Reshaping a nanobody against an FlgD Ig-like domain

The target was an FlgD Ig-like domain-containing protein from an unclassified member of the Elusimicrobiota, and the sequence used may be just one domain of it.

Target sequence: MAALAILCAGTLRAEGNPVQYLPGMAASGGLPREIITDLTNYPNPFDSRKPGMEGQTLISYMLAKDAKVSVEVYGLLGHRVRSWEFTAGANGGRQGSNLITWDGTNDAGRKVSKGGYLAQIVIETPETTVTAVRKIGVIH

The binder was a nanobody (VHH) of 113 residues, numbered here sequentially along the chain rather than by an antibody scheme.

Starting sequence: QVQLQESGGGLVQPGGSLRLSCAASGTTIKNKPMGWYRQAPGKERELVASIFKQNVTVYAESVEGRFTISRDNVKNTLYLQMNSLKPEDTAMYYCRDMRDGSWGQGTQVTVSS

Computed backbone of the complex, before any changes:
Amino acid sequence: MAALAILCAGTLRAEGNPVQYLPGMAASGGLPREIITDLTNYPNPFDSRKPGMEGQTLISYMLAKDAKVSVEVYGLLGHRVRSWEFTAGANGGRQGSNLITWDGTNDAGRKVSKGGYLAQIVIETPETTVTAVRKIGVIH
Amino acid sequence: QVQLQESGGGLVQPGGSLRLSCAASGTTIKNKPMGWYRQAPGKERELVASIFKQNVTVYAESVEGRFTISRDNVKNTLYLQMNSLKPEDTAMYYCRDMRDGSWGQGTQVTVSS
């Protein structure tokens, strides 16, 4: 709900330096100040070798309005393993609830190693750009 | 050719500070995911701090509140400010371009009395 984003001007931080949704312009019509809210993924960690939906993590977030969204996943050794791009108005870039699945595969379709991963999510509108980062764990 | 050159390591007493630098050439670090990693003897290389688009930062729990990653886009240089150093911070520190996979050569940090 748009009112929640006003309350979510706070940050997610690690080690005294926050991991946060970068500030966007307040949405017109009294909507939340942040364009992205409720960013999470579950399960986290996830076991990518399990069959079906149990072998996936569901990345979910709310957008205050339609936006272009780019998601890039990096391994702890700094290699980009997977990416997605979503156009404004389509799933992944739609005002309201969005859900993206990751089955723990790289862009070539091969399972990634167990370990920690960092997902960079970039949200772009004509007015603003916001970046968020989410830690994702892969177990086997 | 992408080259990453670390500097600023050295010997320091516990509680001291160091600032590591990573000068990049052959690539532009602006808006790229960049990271500092470390490897202590007999241990796996681990991520210490990373900086993403719009300078969103992520830190290892073990360096919470003590280390700060930053970059200077004019000088094309990545930094790691390390404060309140502890013996367990002793390691070879590496700069990495996380998108393209390039590594620097490393700079040694030794924290000992």
């Amino acid at each position: 709900m748009a009112a929640l984003a006003i309350l979510c001007a706070g940050t997610l931080r690690a080690e005294g330096n926050p991991v946060q949704y970068l500030p966007g312009m307040a949405a017109s019509g009294g909507l939340p100040r942040e364009i992205i809210t409720d960013l999470t993924n579950y399960p986290n960690p996830f076991d990518s070798r399990k069959p079906g939906m149990e072998g996936q993590t569901l990345i979910s977030y709310m957008l205050a309005k339609d936006a272009k969204v780019s998601v890039e996943v990096y391994g702890l050794l700094g290699h980009r393993v997977r990416s997605w791009e979503f156009t404004a108005g389509a799933n992944g870039g739609r005002q309201g609830s969005n859900l993206i699945t990751w089955d723990g595969t790289n862009d070539a379709g091969r399972k990634v190693s167990k370990g920690g991963y960092l997902a960079q999510i970039v949200i772009e509108t004509p007015e603003t750009t916001v970046t968020a980062v989410r830690k994702i764990g892969v177990i086997h | 050719q992408v080259q990453l050159q670390e500097s600023g390591g050295g010997l320091v007493q516990p509680g001291g500070s160091l600032r590591l630098s990573c000068a990049a050439s052959g690539t532009t670090i602006k808006n790229k995911p960049m990271g500092w990693y470390r490897q202590a003897p007999g241990k796996e290389r681990e991520l210490v701090a990373s900086i993403f688009k719009q300078n969103v930062t992520v830190y290892a729990e073990s360096v919470e509140g003590r280390f700060t990653i930053s970059r200077d886009n004019v000088k094309n240089t990545l930094y790691l400010q390390m404060n309140s150093l502890k013996p367990e911070d002793t390691a070879m520190y590496y700069c990495r371009d996380m998108r393209d996979g390039s590594w620097g050569q490393g700079t040694q940090v030794t924290v000992s009395s």

The site lay across target strands carrying E72, Y74, L118, Q120, V122 and the stretch from T129 to V133, along with a loop bearing L76, L77, G78 and R80. It mixed greasy side chains with polar and charged ones.

Every structure and every change in binding described here came from a prediction model's assessment of the interface, and none was measured. Each variant was made by swapping residues in the current lead, the best design up to that point, and was compared with it.

1. Y59E, in CDR2, was disfavored by the calculation. The binder's tyrosine had only grazed target K135, and with glutamate there the model could not place the nanobody reliably. Trading an aromatic ring for a negative charge may have disturbed the binder's own surface, but so faint a contact did not explain the result.

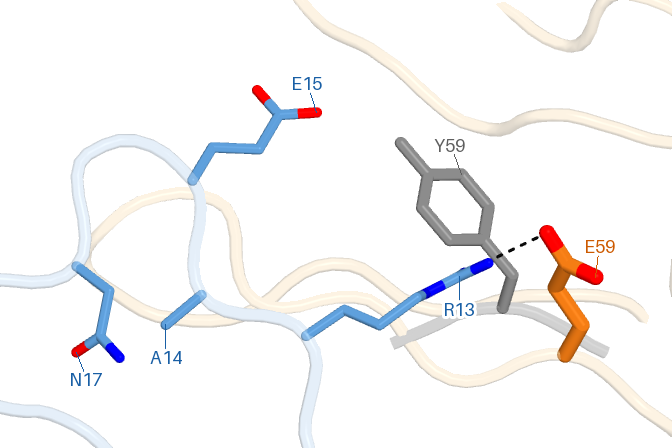
Y59E near target R13, A14, E15 and N17, with the old side chain in gray, the new one in orange and target residues in blue, as in all the close-ups. The close-ups each come from a single predicted structure, whose polar contacts are dashed; a bond that most other predictions lack is treated as absent in the text.

2. Q54L, also in CDR2, was predicted to destabilize the complex. The glutamine had rested against target L22, T129, V130 and T131, hydrogen bonding to the backbone of both threonines and to the T131 side chain. The variant had no dependable binding position. Leucine is similar in size but branched and nonpolar, so it probably made a poor partner for this polar stretch of strand.

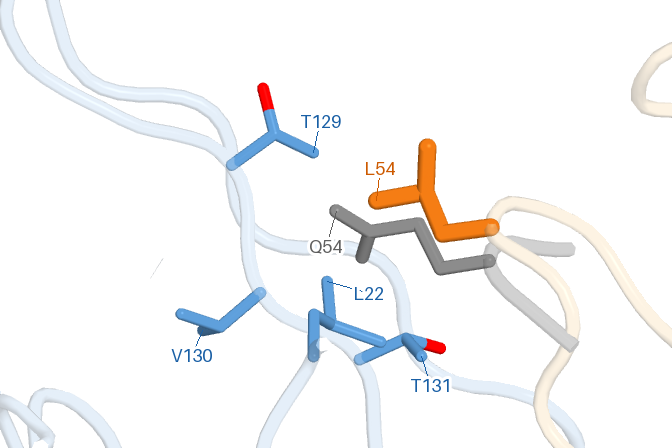
Q54L beside target L22, T129, V130 and T131.

3. The calculation disfavored Q54G in CDR2 combined with R99N in CDR3. Glycine removed the side chain that had lain along target T129 to T131. Asparagine removed the charge behind the binder's salt bridge to target E72, though also a possible repulsion from target R80. The docking became uncertain, and either swap could have been responsible.

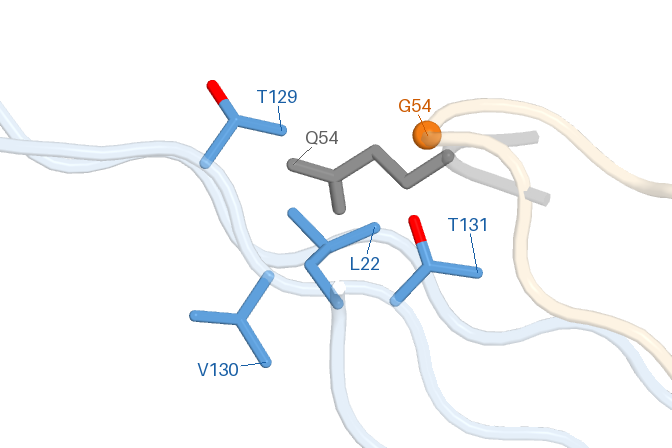
Q54G with target L22, T129, V130 and T131.

4. P33E in CDR1, together with F52W in CDR2, was predicted to destabilize the complex. The binder's P33 had leaned on target Y74, while F52 had sat among target Y74, L118, Q120 and V133. No trustworthy arrangement emerged for the variant. Tryptophan may have been too bulky for that spot, and glutamate brought a charge to a nonpolar contact, but their effects could not be separated.

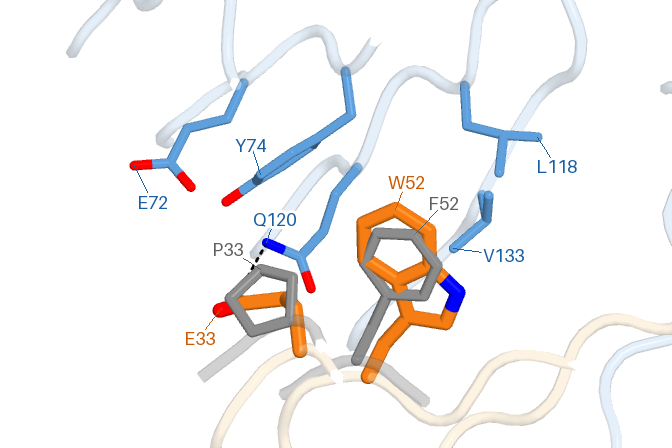
F52W and P33E among target E72, Y74, L118, Q120 and V133.

5. Y59L in CDR2 and R99Y in CDR3 were jointly disfavored by the calculation. Leucine replaced the ring that had skimmed target K135, and tyrosine could not reproduce the arginine's salt bridge to target E72. The model was again unsure where the binder belonged. Losing the bridge was a plausible cause, although changing the binder's Y59 alone had already been costly.

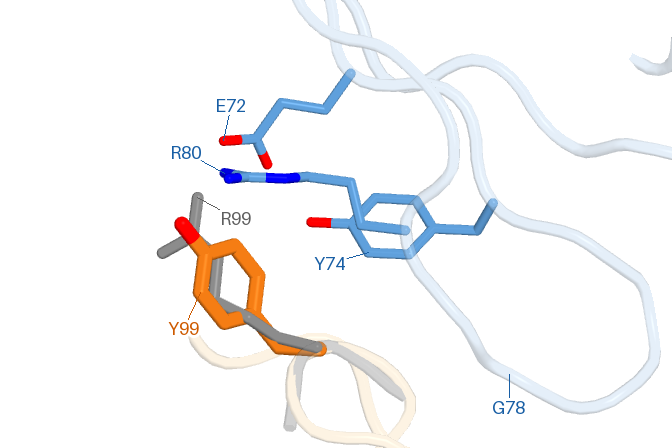
R99Y near target E72, Y74, G78 and R80, with the variant laid onto the earlier design's pose.

6. K53Q and T57R, both in CDR2, were predicted to stabilize the complex. Q53 kept the lysine's backbone hydrogen bond to target Q120 and its contact with target V122. R57 brushed target A14 and E15, where threonine had made no lasting contact. A positive side chain could suit the neighborhood of a glutamate, but the binder also shifted on the target, and neither swap could be credited alone. This variant became the current lead.

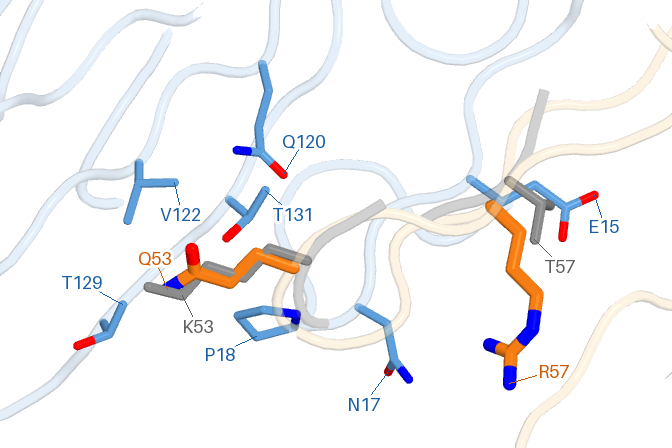
K53Q and T57R with target E15, N17, P18, Q120, V122, T129 and T131.

7. R96V, in CDR3, was favored by the calculation. The arginine had hydrogen bonded to the backbone of target L77 and G78, whereas valine simply sat against G78. Elsewhere, the binder's framework residue Y37 gained contact with target G78, and its M98 formed a backbone-to-backbone hydrogen bond with target R80. A smaller, uncharged side chain may have fitted this leucine-rich loop well enough to outweigh the lost bonds. V96 was carried forward.

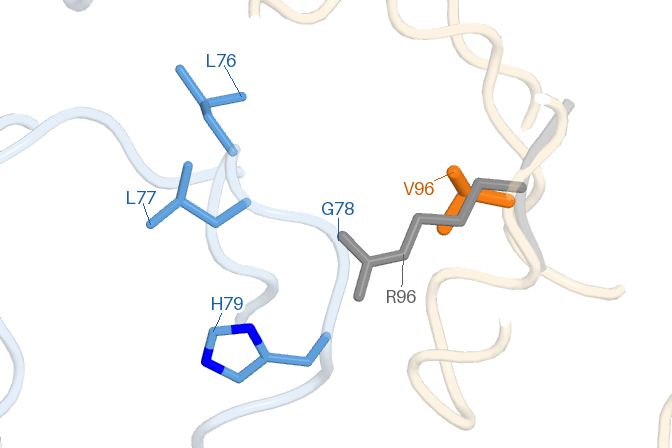
R96V beside target L76, L77, G78 and H79.

8. The CDR2 swap R57F was predicted to destabilize the complex. In the current lead, R57 lay against target E15, and their backbones shared a hydrogen bond. Phenylalanine held no persistent contact with the target, and the binder moved. A rigid, nonpolar ring was presumably a poor substitute for a flexible, positive chain near an acidic residue.

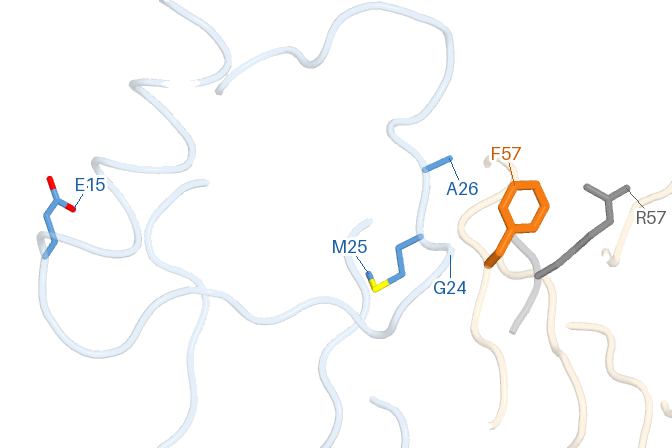
R57F with target E15, G24, M25 and A26.

9. The calculation also disfavored R57N at the same CDR2 position. Asparagine lost both the side-chain contact and the backbone bond with target E15, and found nothing in their place. Polarity alone thus seemed insufficient, suggesting that the arginine's length or charge mattered. R57 stayed in the current lead.

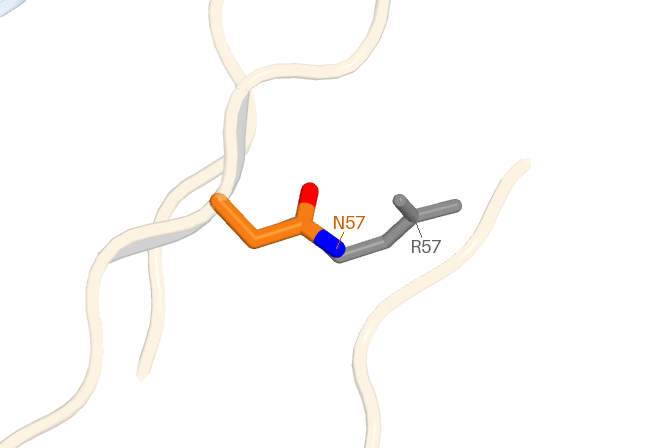
R57N, with the old binder laid onto the new pose and no target residue close enough to be drawn.

10. S50R and Y59A, both in CDR2, were predicted to destabilize the complex severely. The binder's S50 had just reached target L118, so arginine would have put a large charged group beside a leucine. Its Y59 by now rested on target E15 and shared a backbone hydrogen bond with target R13, and alanine took away the ring. Either change, or both, could have left the model unable to dock the variant convincingly.

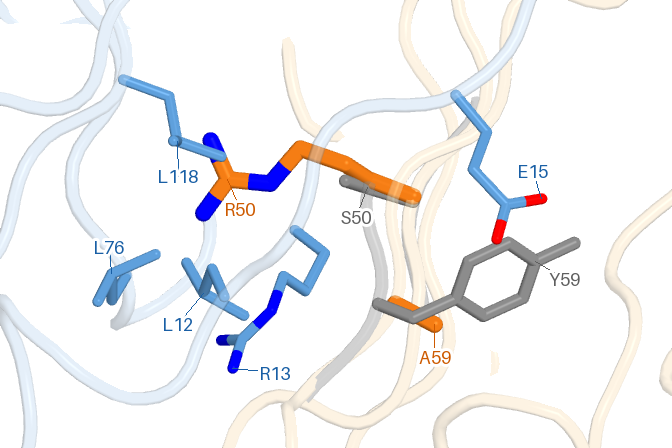
Y59A and S50R with target L12, R13, E15, L76 and L118, the variant laid onto the earlier design's pose.

11. R57K in CDR2, paired with V96L in CDR3, was favored by the calculation. Lysine, also long and positive, stayed against target E15 but lost the backbone bond. Leucine made only glancing contact with target L77 and G78. The binder's Y37 also let go of target G78, its F52 left target Y74, and its M98 lost the bond to target R80. These contacts did not account for the gain. Both swaps entered the current lead.

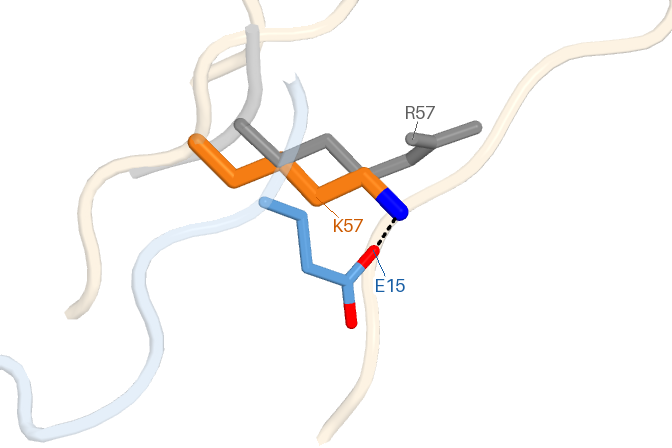
R57K next to target E15.

12. M98F and G101N, both in CDR3, were strongly disfavored by the calculation. In the current lead, the binder's M98 touched target Y74 and G78 and had a backbone-to-backbone hydrogen bond with target H79. Phenylalanine kept the touches but not the bond, while N101 grazed target L77, which glycine had not steadily reached. A stiffer side chain and the loss of a flexible glycine may have strained CDR3, though the modest contact changes hardly explained so large a drop.

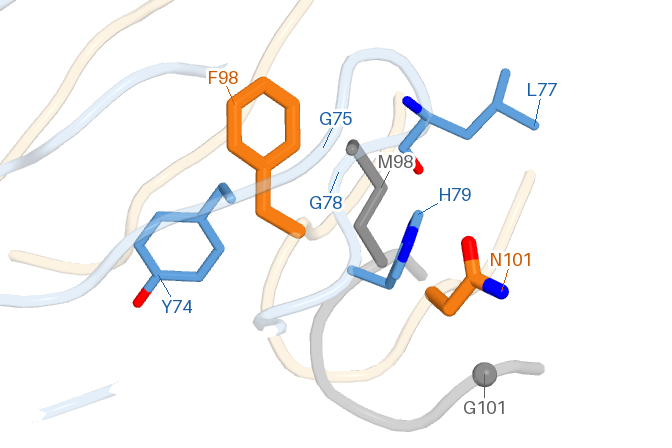
M98F and G101N by target Y74, G75, L77, G78 and H79.

13. P33E in CDR1, with K57R in CDR2, was predicted to stabilize the complex. E33 kept the proline's contact with target Y74 and reached on to target Q120, forming a hydrogen bond despite the like charge of target E72 nearby. The restored R57 had no steady partner, whereas lysine had touched target E15. The binder's F52 regained target Y74, its Q53 settled against target Q120 and its V58 met target L118. Meanwhile its Q54 lost the hydrogen bonds to target T129 and T131, so those were evidently dispensable here. The gain may have come from a closer fit around Q120. It also cast suspicion on F52W in variant 4, although the background had changed. Both swaps were kept.

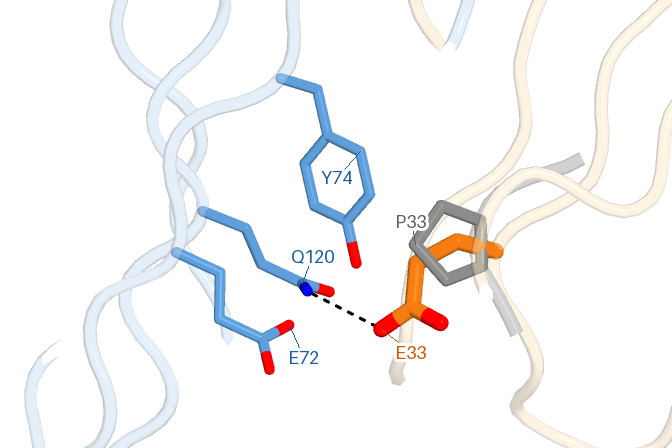
P33E with target E72, Y74 and Q120.

14. The calculation heavily disfavored the CDR2 pair Q54L and V56A. The binder's Q54 had still lain against target T129 and T131, and its V56 had covered target T131 and V133. The variant could not be positioned with any certainty. Alanine probably left less nonpolar surface against the strand, and leucine had been disfavored at position 54 before. With the glutamine's hydrogen bonds already gone, its shape or general polarity may have been what counted.

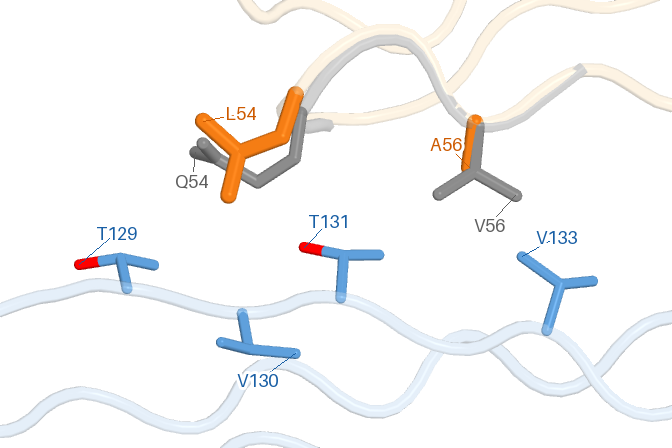
Q54L and V56A along target T129, V130, T131 and V133, with the variant laid onto the earlier design's pose.

15. S50M, in CDR2, was predicted to stabilize the complex. Serine had made only marginal contact with target L118, but methionine nestled against both L76 and L118 as the binder shifted. Its long, pliable, nonpolar side chain likely filled space between the two leucines without the cost of burying a charge, which arginine would have risked in variant 10. This variant became the current lead.

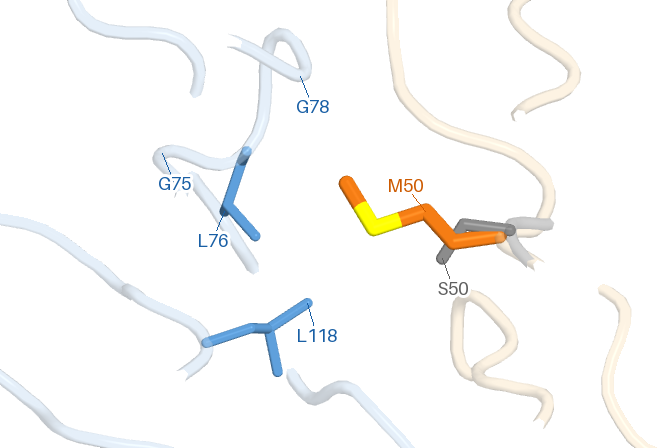
S50M with target G75, L76, G78 and L118, the old binder laid onto the new pose.

16. Q54Y in CDR2 and M98S in CDR3 were together predicted to destabilize the complex greatly. The glutamine had run along target T129, V130 and T131, and the methionine had lain on target Y74 and G78. The model found no credible placement for the variant. Tyrosine may have crowded the strand while serine fell short of the target's ring, but neither swap was tested alone.

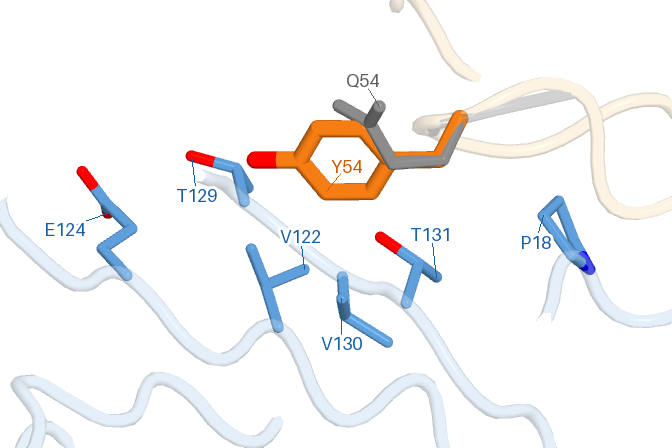
Q54Y with target P18, V122, E124, T129, V130 and T131, the variant laid onto the earlier design's pose.

The best design overall was variant 15, which carried P33E, S50M, K53Q, T57R and R96L relative to the start. The calculation favored it far above the starting nanobody and modelled its interface with confidence.

Final sequence: QVQLQESGGGLVQPGGSLRLSCAASGTTIKNKEMGWYRQAPGKERELVAMIFQQNVRVYAESVEGRFTISRDNVKNTLYLQMNSLKPEDTAMYYCLDMRDGSWGQGTQVTVSS

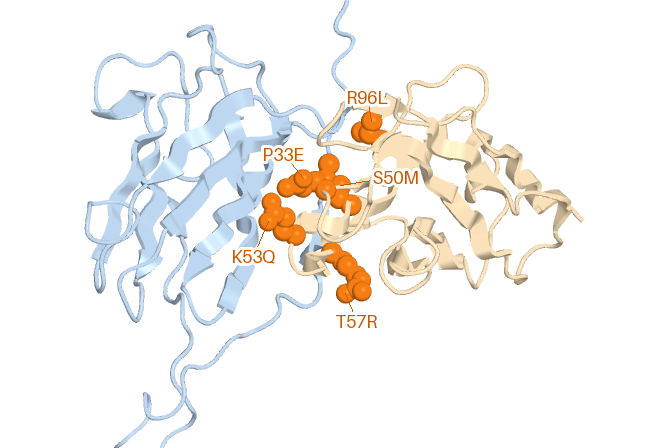
The whole final complex, with the target in pale blue, the binder in pale orange and the side chains that differ from the start as orange spheres.

For this target, the predictions favored nonpolar cover over Y74, L76, L118 and V133. On the binder, that came from F52, M50, V56 and V58 in CDR2, M98 in CDR3 and framework Y37, which also hydrogen bonded to the backbone of the target's loop. Polar partners surrounded this core, with the binder's E33 and Q53 bonding to target Q120, its Q54 lying along target T129 to T131, and its R99 pairing with target E72. The calculation preferred a modest aliphatic side chain to arginine at binder position 96. It also leaned toward a long, positive one at 57, though that residue had no lasting contact in the end.

The clearest things to avoid, by these predictions, were leucine at binder position 54, glutamate at 59, and phenylalanine or asparagine at 57. Every variant that replaced Q54, Y59, M98 or R99 was disfavored, as were those carrying F52W, S50R, V56A or G101N. Most of that evidence came from paired swaps, so it argued for caution at those positions without settling which swap was at fault.